Biochemist: A loop tryptophan lies against a small helical binder in the modelled site on our target, a cupin type-2 domain-containing protein from Mesorhizobium.

The target sequence: MSRAAAEVLQPIIAKPGTPPISAVGTSLVVREWTMSGPDWMHVHESDDEAWHVLEGMLRFKFLDREVDATPGTTVFVPAGLAHTYQAIEPSRYLIILTPKIDRLIERLLDPTEVSDLRTTLGEFDTVMVDRPANDGADIHTPQHGGLDAVDV

The starting binder: MEKYKPLVDIMKEVSREMFDDEETQKELVDEFEGRAEKYLEENKGKGVSEEETVRYFKDDFILVVMRAAKIAQDKGIDEYNLGFLFNRVMN

In silico complex, binder last:
Amino acid sequence: MSRAAAEVLQPIIAKPGTPPISAVGTSLVVREWTMSGPDWMHVHESDDEAWHVLEGMLRFKFLDREVDATPGTTVFVPAGLAHTYQAIEPSRYLIILTPKIDRLIERLLDPTEVSDLRTTLGEFDTVMVDRPANDGADIHTPQHGGLDAVDV
Amino acid sequence: MEKYKPLVDIMKEVSREMFDDEETQKELVDEFEGRAEKYLEENKGKGVSEEETVRYFKDDFILVVMRAAKIAQDKGIDEYNLGFLFNRVMN
């Protein structure tokens, strides 16, 4: 950042057809992603999250329902609510995060910094909810590939 | 009896489908395998249950998949296709 820019705050503006927004603020982070989300259920105990779909479709899963979010849909998940999501077709969306959860994601993307997933999640007030192997049907839900309890 | 071996096989399949370069493929597989072997060595003789051990291996698999997704993003590989491949292998 130039000296002049450091002395005068500037907006970050990402118009269609320009590089995706990636803005880190003191209370909010706004990023445009095309990644599928983690398909494992989790809770951020002290942080809210939001998504706004630009193209494609994101499938959100909650403990009691699923929602297919089409372009123009906004999803807000308050702290304490278990959720996960995945792209079910090529998608583009905004994700709005607290700086804490943004740092968690950055930490997880460098696994040399993570010796235990659940301990690291806990450092950021985040809890993995194990995917039930069909809650009331454990006796007939052997999963393929050894990752039956995780949906990612 | 190495409970993580099926996960190693899955990581090999996924990494070969995601990446053309053998160095990236090997790095991902070696990382997962190395983490699993370290866990077993550190917990040898401590009476850790089979269920807890399998949970740990699945957690570590998740971490390495997240790294693979980041590498794919950095290389411009379609992350949507990565998600479908991962879900099919795991489900």
């Amino acid at each position: 950042m130039s000296r002049a820019a450091a002395e005068v705050l500037q907006p970050i503006i990402a118009k269609p057809g320009t590089p995706p927004i990636s803005a880190v603020g003191t209370s909010l982070v706004v990023r445009e992603w095309t990644m599928s989300g983690p398909d494992w259920m989790h809770v951020h105990e002290s942080d809210d999250e939001a998504w706004h779909v630009l193209e494609g479709m994101l499938r959100f899963k909650f403990l009691d329902r699923e929602v297919d979010a089409t372009p123009g849909t906004t999803v807000f998940v308050p702290a304490g609510l278990a959720h996960t999501y995945q792209a079910i077709e090529p998608s583009r969306y905004l994700i709005i995060l607290t700086p804490k959860i943004d740092r968690l994601i950055e930490r997880l993307l460098d696994p040399t910094e993570v010796s235990d997933l659940r301990t690291t999640l806990g450092e950021f007030d985040t809890v993995m909810v194990d995917r039930p192997a069909n809650d009331g049907a454990d006796i007939h839900t052997p999963q393929h590939g050894g990752l039956d309890a995780v949906d990612v | 009896m190495e409970k993580y071996k099926p996960l190693v096989d899955i990581m090999k399949e996924v990494s070969r489908e995601m990446f053309d370069d053998e160095e990236t493929q090997k790095e991902l597989v070696d990382e997962f395998e190395g983490r699993a072997e370290k866990y077993l060595e550190e917990n040898k003789g401590k009476g850790v249950s089979e269920e807890e051990t399998v949970r740990y291996f699945k957690d570590d698999f998740i971490l390495v998949v997240m790294r693979a997704a980041k590498i794919a993003q950095d290389k411009g590989i379609d992350e949507y296709n990565l998600g479908f491949l991962f879900n099919r292998v795991m489900n």

How do they meet?

Structural biologist: Every structure and outcome here is computed, with nothing measured at the bench. That tryptophan is target Trp40, touched by Ile62 on binder helix 3. The same helix covers target Leu108, Val114 and Leu117, while helices 2 and 4 reach neighbouring loops. Each mutant is compared with the baseline, the best binder so far.

Biochemist: Take Y80S/F84K, in helix 4. Tyr80 rests on target Glu89 and Pro90, and Phe84 on Ile88.

Structural biologist: The prediction is about level, so the baseline stays. The binder shifts, Ser80 keeps only Glu89, and Lys84 finds no steady partner. Those rings may contribute little in this pose.

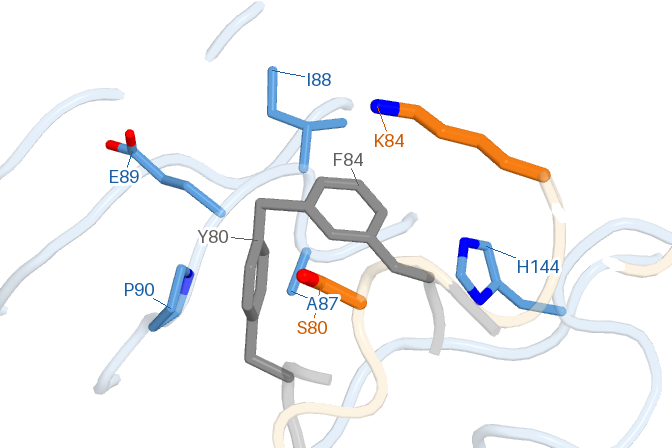
Y80S/F84K near target Ile88, Glu89 and Pro90, with old side chains gray, new ones orange and target residues blue. Only one of the repeated predictions is pictured each time, with dashes for its possible hydrogen bonds; the description keeps to bonds found in a majority of the models.

Biochemist: What about E31M/F84K? Glu31, in helix 2, touches target Pro111.

Structural biologist: It comes out ahead in the prediction and becomes the baseline. The pose moves, with Met31 on Pro111 and Lys84 unengaged. Methionine may suit the nonpolar proline ring better, though neither change is tested alone.

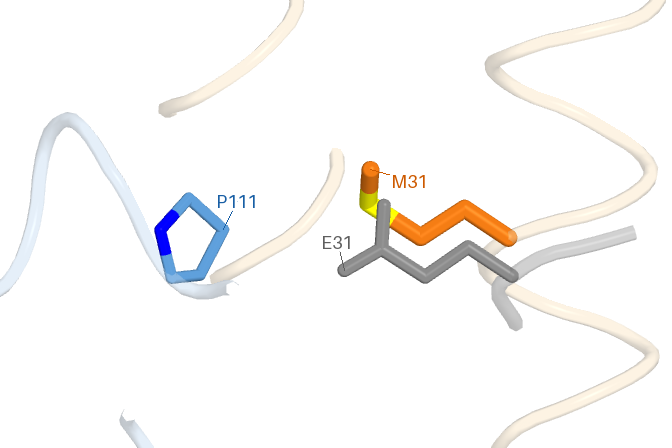
E31M beside target Pro111.

Biochemist: And R35I/F86L? Arg35 in helix 2 hydrogen-bonds to target Val114's backbone, and Phe86 in helix 4 meets target Asp39.

Structural biologist: A large predicted loss. No reliable arrangement emerges, so there are no contacts to interpret. Isoleucine's inability to replace arginine's hydrogen bond is one possible cause.

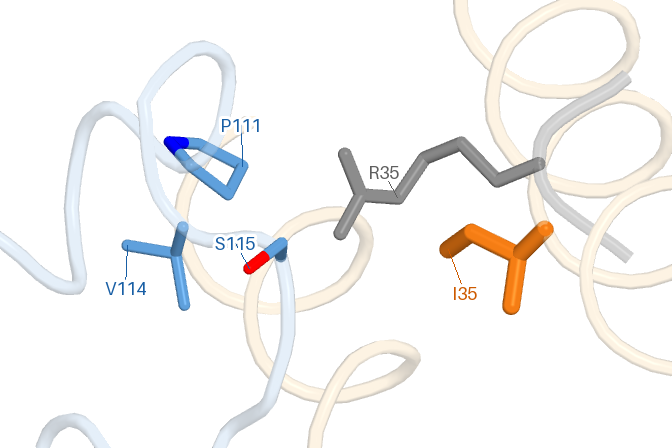
R35I laid onto the earlier design's pose, near target Pro111, Val114 and Ser115.

Biochemist: M90F/N91Q alters the binder's C-terminus, where both residues graze target Val150.

Structural biologist: Essentially no predicted difference. The binder moves and neither replacement holds a contact, suggesting this end matters little.

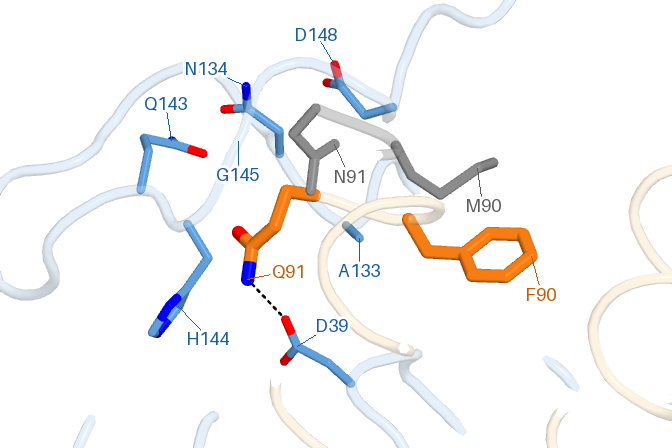
M90F/N91Q near target Asp39, Gln143 and His144, with the old binder laid onto the new pose.

Biochemist: How about E79S/F86W? Glu79, in the loop before helix 4, touches target Met35 and bonds to its backbone. Phe86 still meets Asp39.

Structural biologist: This pair is predicted to stabilize the complex and is carried forward. In a shifted pose, Ser79 bonds to target Ser36's backbone, and Trp86 covers Pro38 and Asp39. Binder Met66, Lys70 and Gln73 gain target Trp40, Met35 and Trp33, respectively. A shorter loop residue and broader ring may together allow closer seating.

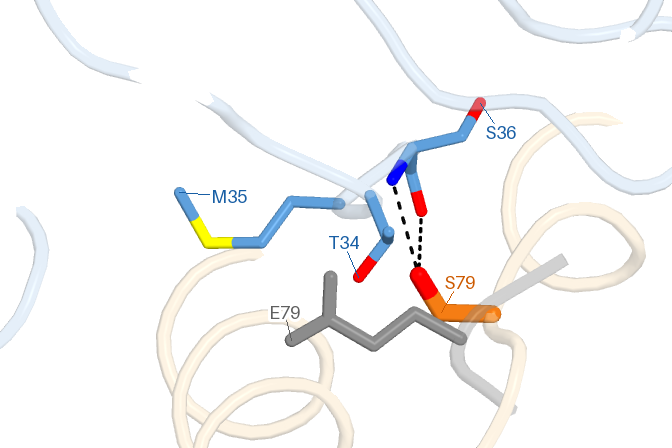
E79S beside target Thr34, Met35 and Ser36.

Biochemist: In A69E/L82A, Ala69 of helix 3 only brushes target Met35 and Ser36, and Leu82 of helix 4 brushes Ser36 and Gly37.

Structural biologist: A predicted gain, and the new baseline. Glu69 lies against Met35 and bonds to the backbone of Ser36 and Gly37, while Ala82 has no steady contact. Binder Ser79 and Tyr80 add hydrogen bonds, although Gln73 loses one and Met66 leaves target Trp40. A carboxylate plausibly suits the loop's backbone NH groups, and alanine may make room.

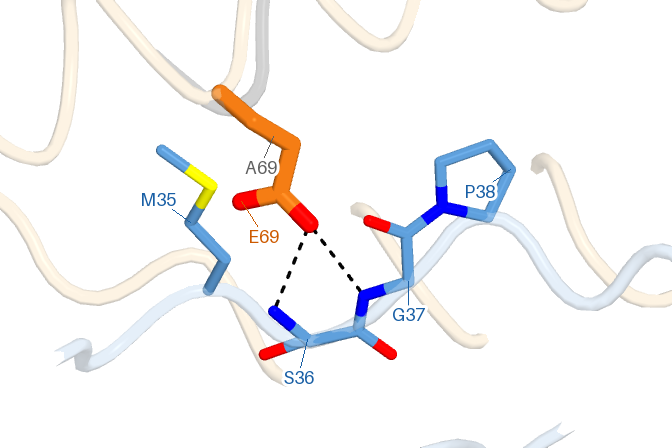
A69E beside target Met35, Ser36 and Gly37.

Biochemist: What of M66V/M90I? Met66 in helix 3 spans target Pro38, Leu108 and Leu109, while Met90 now skims Pro38 and Asp39.

Structural biologist: The prediction hardly moves, and the baseline stands. Val66 keeps only Pro38, but Ile90 meets Pro38 and Trp40, and binder Asn91 bonds to target Asp39 and Arg131. These additions may offset the lost packing.

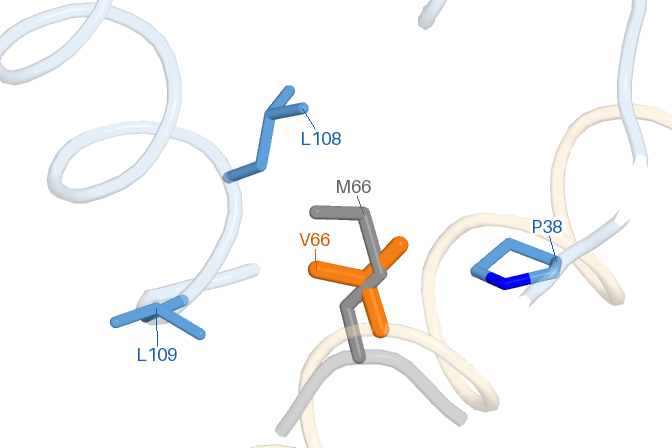
M66V near target Pro38, Leu108 and Leu109.

Biochemist: Consider Y80K/N87T. Tyr80 now lies along target Ala87 through Pro90, bonding to Ile88's backbone and, through its own backbone, to Ser36. Binder Asn87 bonds to target Asp39's backbone.

Structural biologist: That comes out behind in the prediction. Thr87 still bonds to Asp39, but Lys80 has no lasting contact, and binder Ser79 releases Ser36. Losing the ring probably matters more in this pose, where it has more partners than at the start.

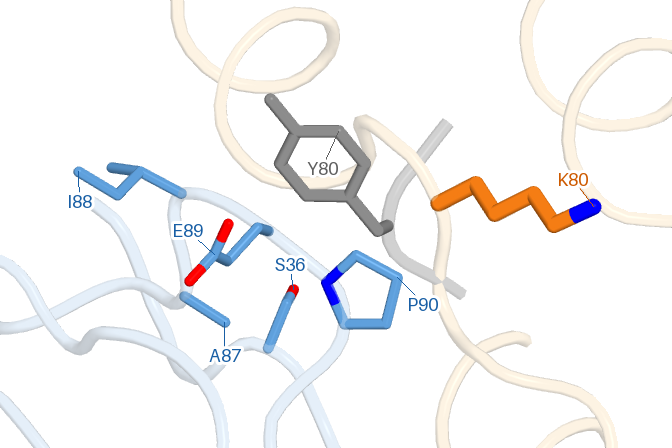
Y80K near target Ser36 and Ala87 through Pro90.

Biochemist: And E69L/Q73M? Glu69 holds the target's Ser36 loop, while Gln73, a helical turn away, touches target Trp33 and Met35 and hydrogen-bonds to Thr34.

Structural biologist: Roughly a predicted tie, so neither is kept. The hydrogen bonds go and the binder shifts, with both replacements on Met35 and Met73 also on Leu109. Nonpolar packing may compensate.

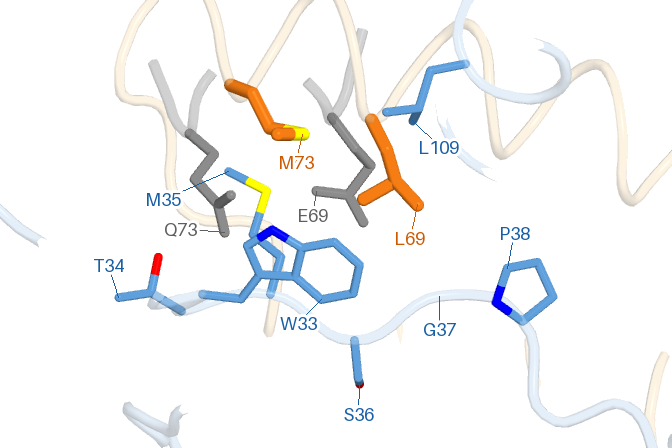
E69L/Q73M near target Trp33 through Pro38, and Leu109.

Biochemist: V65M/Q73L changes that same glutamine along with Val65, which sits against target Pro38 from helix 3.

Structural biologist: It is predicted to destabilize the complex. Leu73 retains Trp33 and Met35 without bonding to Thr34, and Met65 loses Pro38. Binder Glu69 and Ser79 also rearrange their bonds, suggesting a poorer fit along the loop.

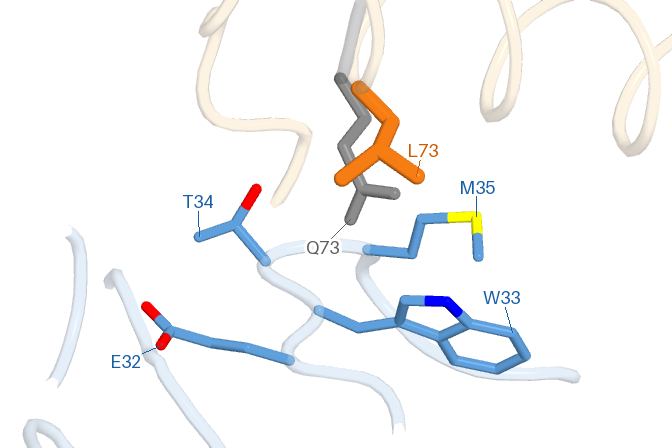
Q73L beside target Trp33, Thr34 and Met35.

Biochemist: What happens with M66A/Y80N? Met66 bridges target Pro38 and the two leucines, and Tyr80 covers Ala87 through Pro90.

Structural biologist: The mutant falls behind in the prediction. Ala66 scarcely reaches the leucines, and Asn80 touches only Glu89. Both smaller side chains probably bury less surface, though their shares cannot be separated.

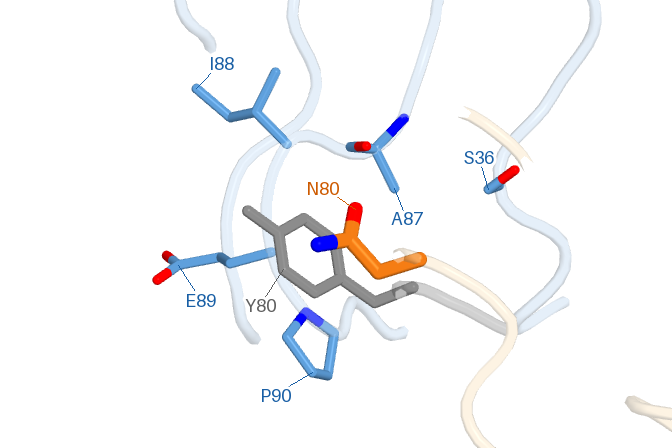
Y80N near target Ser36 and Ala87 through Pro90.

Biochemist: M66Y/K70I pairs that methionine with Lys70, a helix 3 neighbour leaning on target Leu109.

Structural biologist: A predicted loss. Tyr66 reaches target Met35, Pro38, Ile105 and Leu108, and Ile70 meets Met35 and Leu109. However, binder Val65 and Trp86 both leave Pro38, so the added bulk may displace useful neighbours.

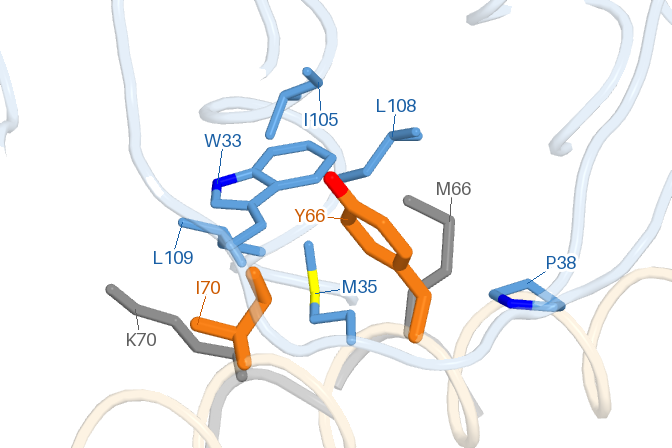
M66Y/K70I among target Met35, Pro38, Ile105, Leu108 and Leu109.

Biochemist: And V65W/K70Y, at the contacts with target Pro38 and Leu109?

Structural biologist: The prediction puts it behind. Tyr70 keeps Leu109, but Trp65 merely grazes Ser36 and Gly37. Binder Ser79 and Tyr80 lose bonds to Ser36, though Glu69 gains one. As with methionine, position 65 may lack room for something larger than valine.

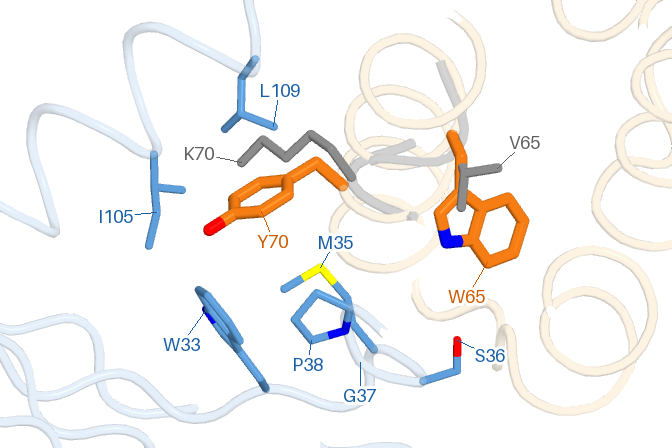
V65W/K70Y near target Ser36, Gly37, Pro38 and Leu109.

Biochemist: In R67W/E69I, Arg67 of helix 3 starts against target Pro111, and Glu69 bonded to Ser36 and Gly37.

Structural biologist: It is predicted to destabilize the complex greatly. Trp67 touches Leu109 and Pro111, while Ile69 keeps Met35 without the bonds. Binder Gln73 and Ser79 lose bonds too. The polar network may fail here without the compensating packing of E69L/Q73M, though Trp67 could share responsibility.

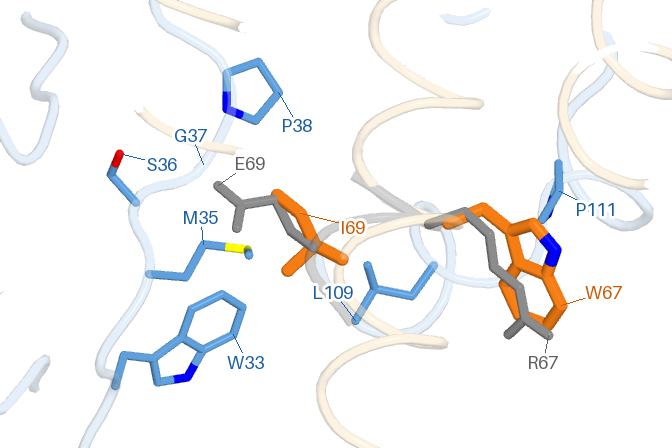
R67W/E69I near target Met35, Ser36, Gly37, Leu109 and Pro111.

Biochemist: How does M66L/Y80W fare? Met66 touches target Pro38, Leu108 and Leu109, and Tyr80 combines packing with bonds to Ser36 and Ile88.

Structural biologist: It gives a predicted loss. Leu66 holds only Leu108. Trp80 preserves the packing but neither bond, and new contacts elsewhere apparently fall short. Methionine's reach and tyrosine's hydroxyl may both count.

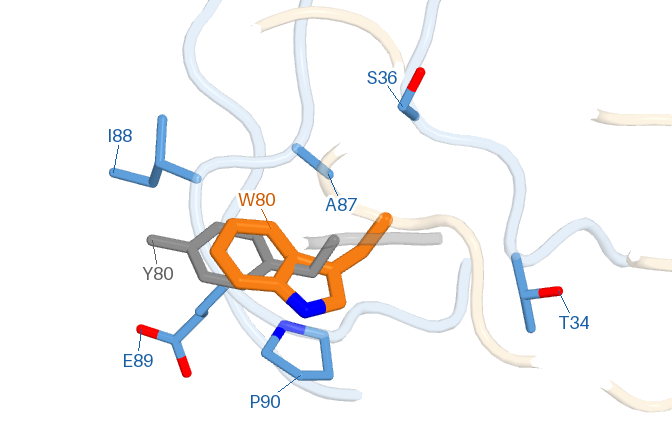
Y80W beside target Ser36 and Ala87 through Pro90.

Biochemist: E69K/S79N changes two residues that both hydrogen-bond to target Ser36.

Structural biologist: It comes out far behind in the prediction, with no dependable pose. Lysine's side chain cannot accept bonds from backbone NH groups, and asparagine may be too long for serine's place, but both explanations are inference.

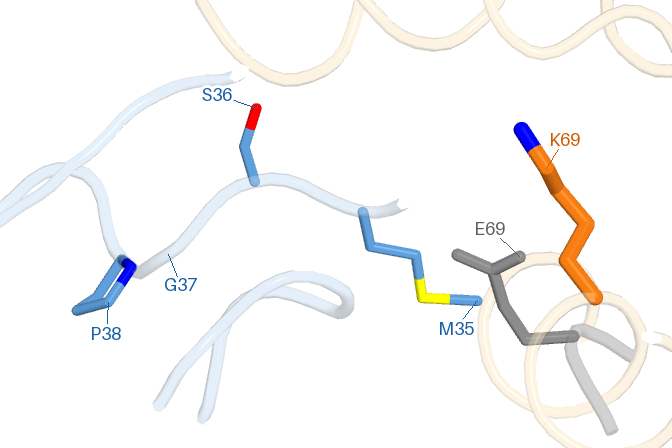
E69K near target Met35, Ser36, Gly37 and Pro38.

Biochemist: What about E69K/W86F? Glu69 and Trp86 share that target loop, the ring covering Ser36, Gly37 and Pro38.

Structural biologist: The predicted loss is large. The binder shifts, Lys69 forms a salt bridge with target Asp39, and Phe86 sits against Asp39 too. Binder Ile62 leaves target Leu117, while Val65 and Met66 leave Pro38. The new charge pair seems unable to repay the lost bonds and packing.

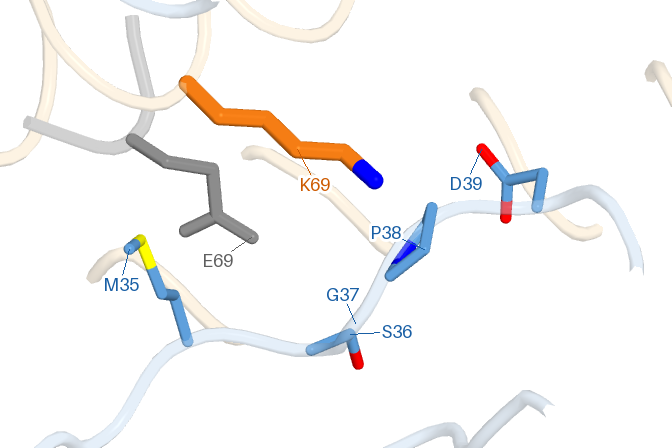
E69K near target Met35 through Asp39.

Biochemist: And R55Y/S79Y? Arg55 in helix 3 touches target Arg118, positive charge beside positive charge, while Ser79 bonds to Ser36.

Structural biologist: This is predicted to destabilize the complex severely. In the altered pose, Tyr55 has no steady partner and Tyr79 just brushes target Glu32 and Thr34. Binder Asp59 stops packing against target Leu117 and Arg118. Tyrosine may be too bulky at 79, though either change could be responsible.

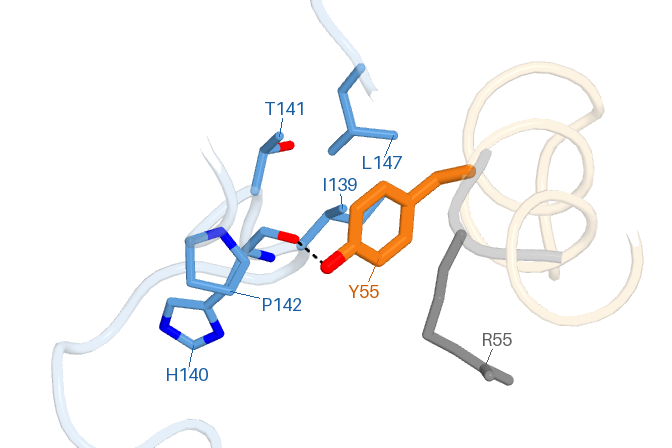
R55Y near target Ile139 through Pro142, with the old binder laid onto the new pose.

Biochemist: Which design is best overall?

Structural biologist: The one carrying E31M/A69E/E79S/L82A/F84K/F86W, which comes out far ahead of the start in the prediction and has a confidently modelled interface.

Its sequence: MEKYKPLVDIMKEVSREMFDDEETQKELVDMFEGRAEKYLEENKGKGVSEEETVRYFKDDFILVVMRAEKIAQDKGIDSYNAGKLWNRVMN

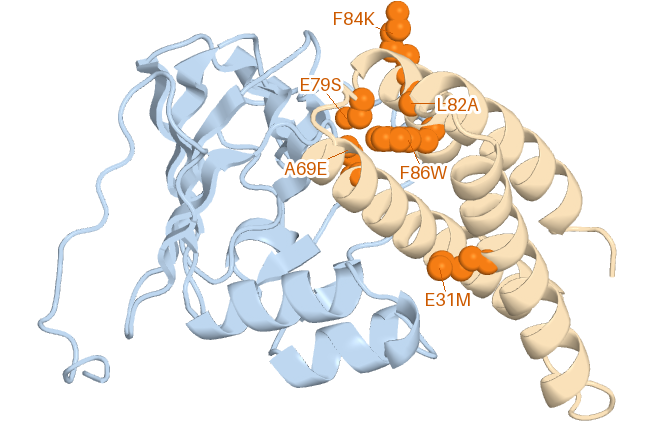
The whole final complex, with the target pale blue, the binder pale orange and side chains that differ from the start as orange spheres.

Biochemist: So what does this target want from a binder?

Structural biologist: The predictions favor hydrogen bonds to the target loop from Thr34 to Gly37, supplied by binder Glu69, Gln73 and a small Ser79. Around these they favor aromatic packing, with binder Tyr80 along target Ala87 through Pro90 and Trp86 over Ser36 through Pro38.

Helix 3 supplies the nonpolar centre: compact Val65 and flexible Met66 against target Pro38, with Ile62 and Leu63 covering Trp40 and nearby leucines. Alongside, binder Met31 meets target Pro111, Arg35 bonds to the backbone there, and Asp59 pairs with target Arg118.

Because the changes come in pairs, individual preferences remain inferences. Still, the predictions argue against lysine at 69, larger residues at 65 or 79, removing Arg35, and replacing a well-seated Tyr80. They favor new contacts that leave the binder's modelled hold on the Ser36 loop intact.